# Fitting a nanobody to an RNA 2',3'-cyclic phosphodiesterase

This site on a Pseudomonadota RNA 2',3'-cyclic phosphodiesterase poses a problem of mixed chemistry. Several arginines share the surface with an acidic loop segment and exposed aromatic rings, so a binder must accommodate both signs of charge while covering nonpolar patches. Every structure here is modeled, and every verdict on binding is a prediction from those models, not a measurement.

Target sequence: MSSTAEAAEAGGGRRERLFFALWPEPAVQEALTRLGRRLVRKGGRRLPPEAVHLTLVFLGWVDPATRACLERGAGEVSVPPFELVIDRAGAFPRARVVWVGPGVTPQPLARLEAALREAAARCGLETDTRPFVPHVTLARKAAPVPGGPLPEPVRWPVADFALVRAHLRPGGAEYEVLRRWPLRA

Starting nanobody: EVQLVESGGGVVQPGRSLRLSCAASGFTIRSYRMHWVRQAPGKGLEWIGNIFGNGFTDYNPSLKSLVTISRDDSTNTLYLQMNSLRAEDTAIYYCARQAEYLNSGDIEDLDSWGKGTLVTVSS

Modelled complex:
Amino acid sequence: MSSTAEAAEAGGGRRERLFFALWPEPAVQEALTRLGRRLVRKGGRRLPPEAVHLTLVFLGWVDPATRACLERGAGEVSVPPFELVIDRAGAFPRARVVWVGPGVTPQPLARLEAALREAAARCGLETDTRPFVPHVTLARKAAPVPGGPLPEPVRWPVADFALVRAHLRPGGAEYEVLRRWPLRA
Amino acid sequence: EVQLVESGGGVVQPGRSLRLSCAASGFTIRSYRMHWVRQAPGKGLEWIGNIFGNGFTDYNPSLKSLVTISRDDSTNTLYLQMNSLRAEDTAIYYCARQAEYLNSGDIEDLDSWGKGTLVTVSS
Repeated sequence: MSSTAEAAEAGGGRRERLFFALWPEPAVQEALTRLGRRLVRKGGRRLPPEAVHLTLVFLGWVDPATRACLERGAGEVSVPPFELVIDRAGAFPRARVVWVGPGVTPQPLARLEAALREAAARCGLETDTRPFVPHVTLARKAAPVPGGPLPEPVRWPVADFALVRAHLRPGGAEYEVLRRWPLRA
Repeated sequence: EVQLVESGGGVVQPGRSLRLSCAASGFTIRSYRMHWVRQAPGKGLEWIGNIFGNGFTDYNPSLKSLVTISRDDSTNTLYLQMNSLRAEDTAIYYCARQAEYLNSGDIEDLDSWGKGTLVTVSS
């Protein structure tokens, strides 16, 4: 005898570990991982193409009602498409991360991050108040590399942003893009 | 230099409560997102939860009813309160600091770790 209690419990409380991100198309994924191969020649763990991304706002563990609120807020974002020029490399030595990113944050990117942070706040989430420093992690557990300009920048036409789920695993997270929103003025 | 020192571990009976401490030096814990992570014997790392500079906490859903993270800014100390301990809670417990500018929510975002404190739940 199945019961309505089982159905109610199944629908009520599942949380997901979510964040908003720029998730590159395959051509950009390949360009970024080529950079990783050049910058981190030995040691460390280079990220595969399907894992490289630029995090906008980490949301934490999110229930279904809050996810629906976040998706509505994401749909109201009004930021035009822009080109992101990845032209610098660096490291976070204590975290053992090698990264690339823009030397100058494009104003639309800063507006996008701020709009999504505000949408999260309207949905009752607290988000990180540290300065936004856009970057793409290319390798973890890696020795630092000299920071500086890249000889061949990667040009990333940014036309959308994504809601992404992190699946926690030993040795790191796996990611699942749940939904994309086009950028529009 | 950044240092994190956990204390308060030991042998405890099932059903009991235990509070772990993490003394931080070389930085102000209020300025960073701080985490607790554990590793049971023969298992991988399991994230317990974090606390933001403004005091907001976020927890692993499987542990949310059993743990509370708090912070005392005047002593620069992070705490983990654990209740109703079970044998499966036997683990080394670590406090860790989230790296400045990293925000993927991955354990690998943690740039400074303590040495850990062992909690053994045993009759």

Numbering is sequential along each chain and follows no antibody scheme. Each candidate carries mutations in the binder and is compared with the running best, initially the starting nanobody.

## L102A and D109A

In CDR3, L102 rests against target F92, V97 and H135 and makes a backbone hydrogen bond to R130, while binder D109 forms a salt bridge with target R140. After both become alanine, predicted affinity is much lower, and the candidate is dropped. It has no reliable pose. Lost packing and lost charge pairing are both plausible causes, and the pair cannot separate them.

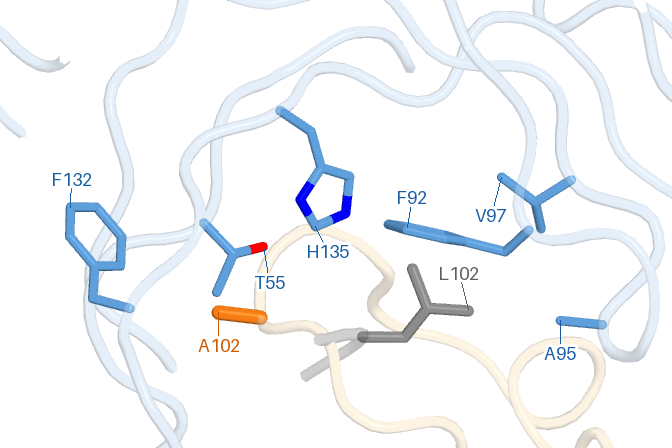
L102A laid onto the earlier pose near target F92, V97 and H135, with the old side chain gray, the new one orange and target residues blue. Only one of the repeated predictions is pictured each time, with dashes for its possible hydrogen bonds; some don't hold up in repeat predictions, and the text doesn't count them.

## F52Y and E100A

F52 in CDR2 lies against target T127 and D128, and E100 in CDR3 grazes target F92 and R130. Adding a hydroxyl to the first and trimming the second to alanine has a plain consequence: predicted binding worsens. The candidate cannot be placed with confidence, so contacts do not show which mutation is responsible.

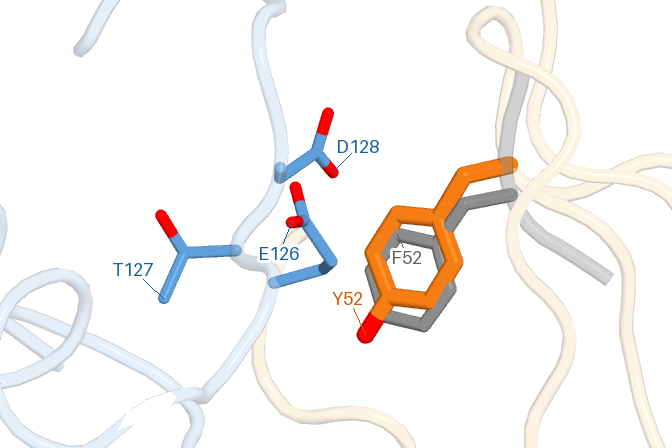
F52Y beside target E126, T127 and D128.

## R97Y and L102Q

R97 in CDR3 sits near the like charge of target R94, while binder L102 meets the patch around target F92. If they become tyrosine and glutamine, the complex is expected to form less readily. No dependable pose emerges. A polar amide may suit that patch poorly, though losing the arginine could also contribute.

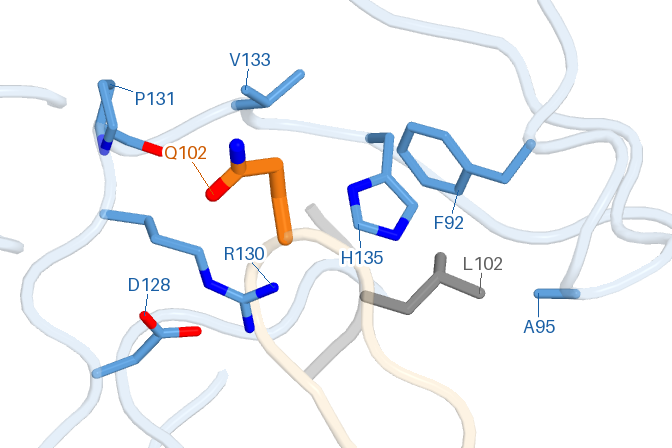
L102Q near target F92, R130, V133 and H135.

## F56Y and Y101G

F56 in CDR2 leans on target E126, and Y101 in CDR3 covers target F92 and V133. After F56 gains a hydroxyl and Y101 becomes glycine, computed affinity is lower. The new contacts are uncertain. Glycine removes a ring and loosens the backbone, a likely cost, but its effect is not isolated.

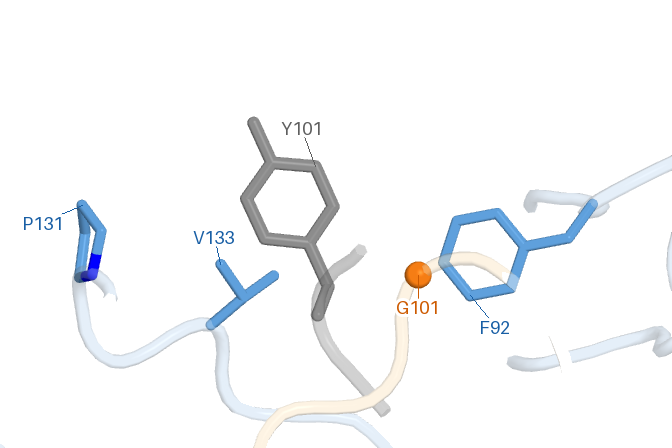
Y101G beside target F92, P131 and V133.

## A99Y and E100V

In CDR3, A99 makes a backbone hydrogen bond to target R130, which the neighboring binder E100 only brushes. With tyrosine and valine in their places, modeled binding worsens sharply and the pose is unresolved. A bulky ring next to a branched side chain may disturb the loop's approach to R130.

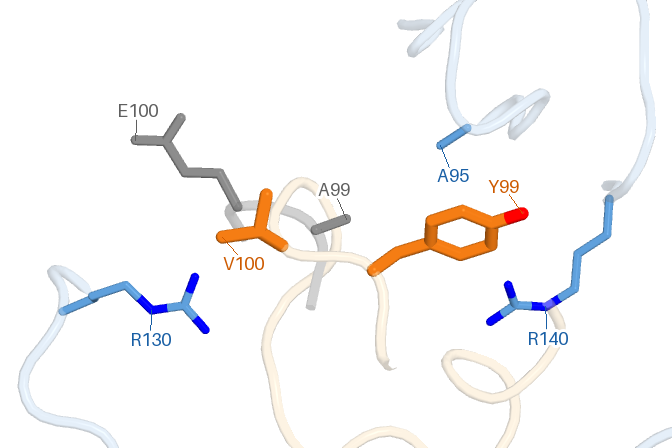
A99Y and E100V near target A95, R130 and R140.

## F56M and L102I

Binder F56 contacts target E126, and binder L102 fits against target F92, V97 and H135. If they become methionine and isoleucine, the complex is predicted to form far less readily. There is no trustworthy pose to inspect. Both replacements remain hydrophobic, which suggests that shape matters at one or both positions.

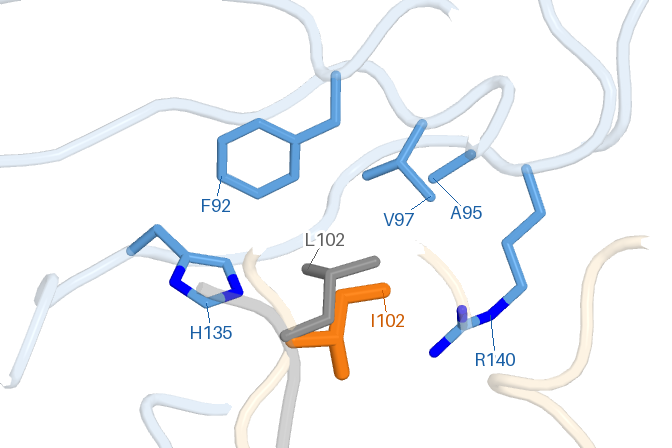
L102I among target F92, V97 and H135.

## N103R and L110F

N103 in CDR3 only skims target T55 and F58, and L110 in the same loop has no lasting target contact. After they become arginine and phenylalanine, predicted affinity is higher. This candidate becomes the running best, and both mutations carry forward.

R103 forms a salt bridge with target E113, hydrogen bonds to the backbone of L56 and R130, and lies against D128 and F132, although it also approaches the positive target R117. Binder E100 and S104 gain backbone hydrogen bonds to target R130 and R17, respectively. F110 merely grazes target R94 and A95. The arginine's reach and hydrogen bond donors make it the likelier source of the gain, but neither mutation is tested alone.

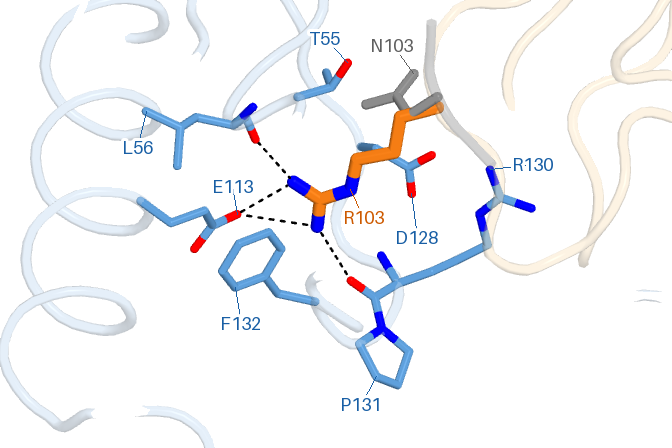
N103R among target L56, E113, D128, R130 and F132.

## L102F and D106P

In the running best, L102 touches target F92 and H135, and D106, also in CDR3, pairs with target R17. The consequence of placing phenylalanine and proline here is large: predicted binding is much worse. No convincing pose results. The ring may crowd the patch, while proline removes a charge and restricts the backbone.

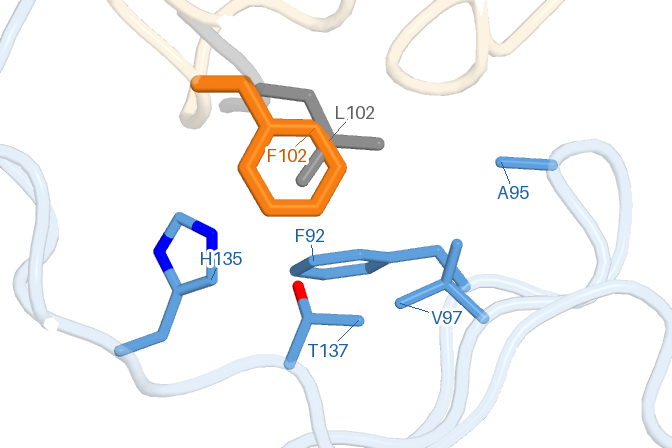
L102F near target F92, V97, H135 and T137.

## L102W and S104F

Binder L102 sits against target F92 and H135, and nearby binder S104 makes a backbone hydrogen bond to target R17. If they grow into tryptophan and phenylalanine, the complex is expected to form far less readily. Its geometry is uncertain, but this stretch of CDR3 may lack room for such large rings.

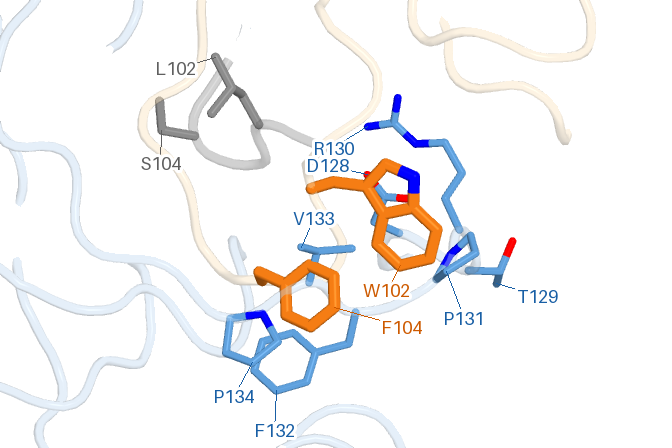
L102W and S104F laid onto the earlier pose, beside the target stretch from D128 to P134.

## E108Q and D109W

E108 in CDR3 forms salt bridges with target R45 and R140, and binder D109 also pairs with R140. After they become glutamine and tryptophan, modeled affinity is much lower, with no reliable placement. Removing both negative charges probably leaves these arginines without their partners, and the bulk of tryptophan may add to the cost.

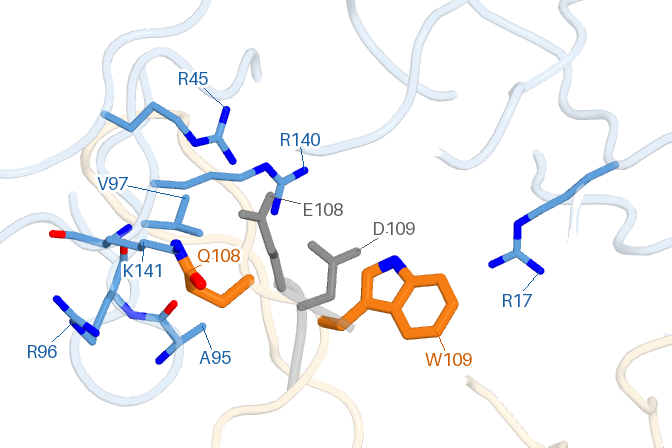
E108Q and D109W laid onto the earlier pose near target R45, R140 and K141.

## D58Y

D58 in CDR2 rests against target W61 and hydrogen bonds to its backbone. Tyrosine alone is enough to worsen predicted binding greatly. The new contacts cannot be read with confidence. A short carboxylate probably reaches that backbone in a way the longer phenol cannot.

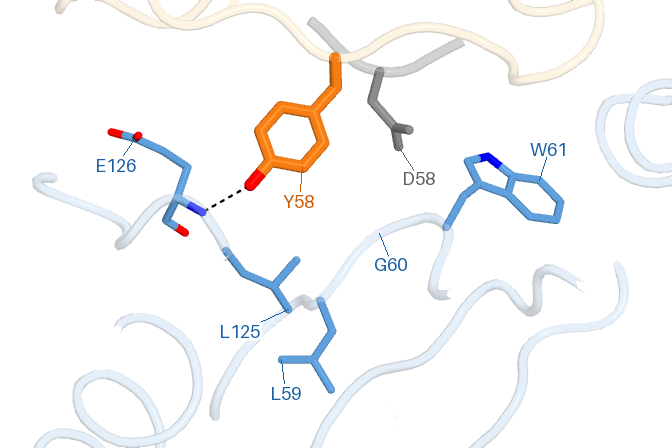
D58Y beside target G60, W61 and L125.

## R33W

R33 in CDR1 forms a salt bridge with target D128 but lies close to the positive target R130. If it becomes tryptophan, the complex is predicted to form more readily. The mutation joins the running best.

W33 lies against target T127 and D128. Binder F56 gains contact with target L125, while binder N54 loses its hydrogen bond to target E126. Broad packing and relief from repulsion plausibly outweigh the lost polar contacts, especially as target D128 now pairs with binder R103.

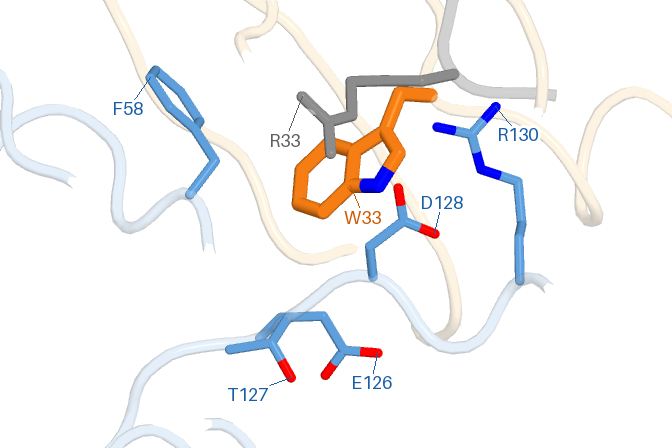
R33W near target T127, D128 and R130.

## R97Q

Binder R97 still sits close to target R94, an apparent repulsion. After it becomes neutral glutamine, predicted affinity is much lower and no dependable pose remains. The contacts do not explain this. The arginine may help hold CDR3 in shape from its base, but that is conjecture.

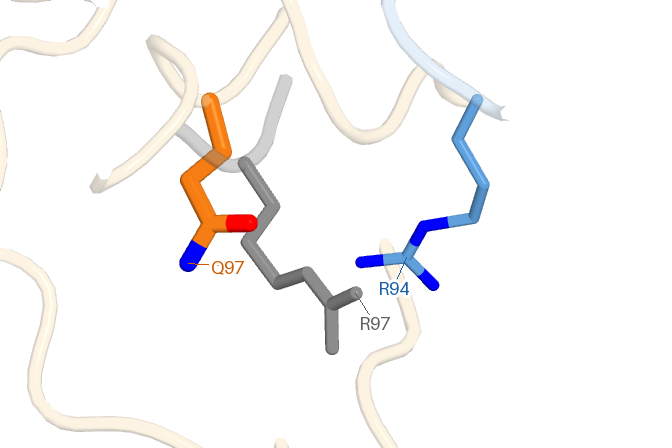
R97Q beside target R94.

## F52Y and R103Q

Binder F52 now rests on target E126. Binder R103 pairs with target E113 and D128, touches F132 and bonds to the backbone of L56 and R130. With tyrosine and glutamine in these positions, computed binding worsens.

Y52 keeps the E126 contact and adds hydrogen bonds to target T129. Q103, however, only lies against target T55, and binder E100 loses its backbone bond to target R130. Losing the arginine's network probably outweighs whatever the hydroxyl offers.

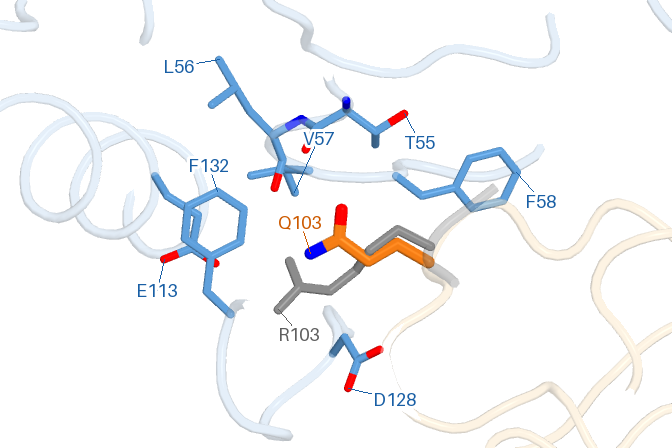
R103Q among target T55, L56, E113, D128 and F132.

## R103Y and S112R

Binder R103 holds its network around target E113 and D128, while S112 at the end of CDR3 hydrogen bonds to target R94. If they become tyrosine and arginine, the complex is expected to form far less readily. The pose is unresolved. Tyrosine cannot replace the salt bridges, and R112 may repel R94, so either could be responsible.

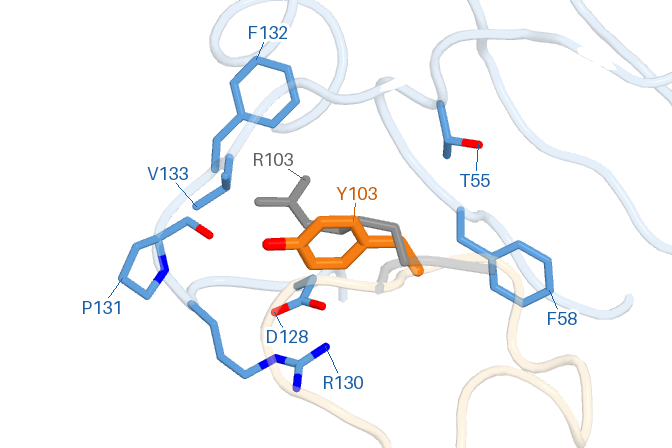
R103Y laid onto the earlier pose near target T55, F58, D128 and F132.

## R97Y

Binder R97, the neighbor of target R94, becomes tyrosine, this time with no accompanying mutation. After the change, modeled affinity is much lower, and the binder has no reliable placement. Both an amide and a ring fare badly here, suggesting a role for arginine that its target contacts do not reveal.

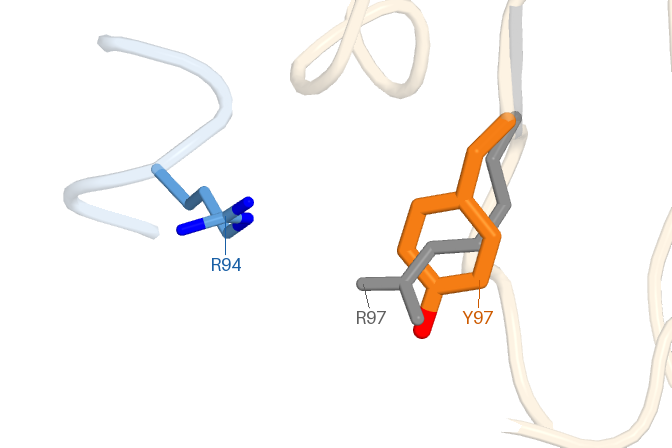
R97Y laid onto the earlier pose beside target R94.

## E100D

Binder E100 lies along target R130 and makes a backbone hydrogen bond to it. Aspartate keeps the charge and is shorter by a methylene. The predicted consequence is much worse binding, with no convincing pose. Charge alone seems insufficient, and glutamate's reach or backbone preference may matter.

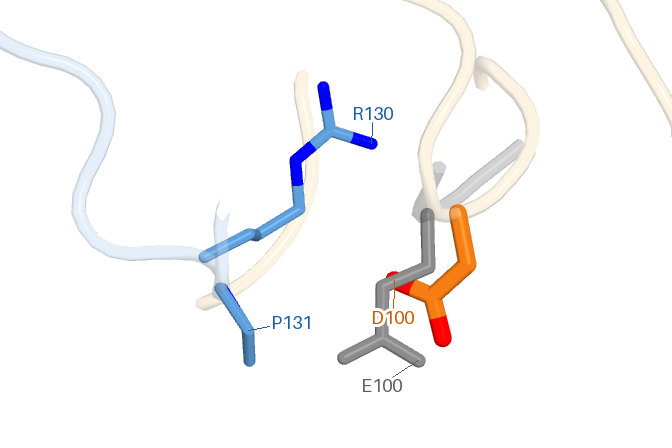
E100D beside target R130 and P131.

## The design with R33W, N103R and L110F

The best design overall carries R33W, N103R and L110F. Its predicted binding is far better than that of the starting nanobody, though confidence in the modeled interface is only moderate.

Final sequence: EVQLVESGGGVVQPGRSLRLSCAASGFTIRSYWMHWVRQAPGKGLEWIGNIFGNGFTDYNPSLKSLVTISRDDSTNTLYLQMNSLRAEDTAIYYCARQAEYLRSGDIEDFDSWGKGTLVTVSS

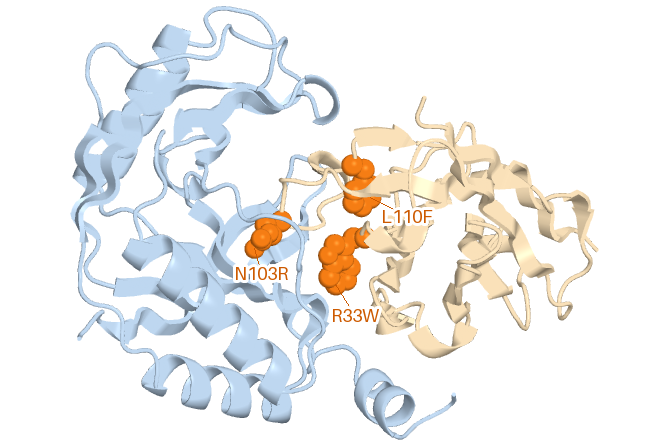
The whole final complex, with the target pale blue, the binder pale orange and the side chains of W33, R103 and F110 as orange spheres.

## What the predictions favor

CDR3 carries most of the interface. The predictions favor arginine at binder position 103, reaching target E113, D128 and nearby backbone, alongside Y101 and L102 on the patch around target F92. They favor glutamate at 100 against target R130, and acids at 106, 108 and 109 facing target R17, R45 and R140. Except at position 100, these preferences rest on paired mutations, and the contribution of F110 is unknown.

Outside CDR3, single mutations support tryptophan over arginine at 33, against target T127 and D128, and aspartate over tyrosine at 58, beside target W61. Binder F52 and F56 add aromatic packing around target E126, and framework W47 and P61 also cover target W61.

The predictions argue against crowding or shortening the side chains from 99 to 102, and against neutralizing the CDR3 acids. Every candidate that replaces L102 fares worse, although each carries another mutation. They also argue against removing a charge simply because a like charge is near: replacing binder R33 with tryptophan improves predicted binding, whereas binder R97 is favored over both replacements tried.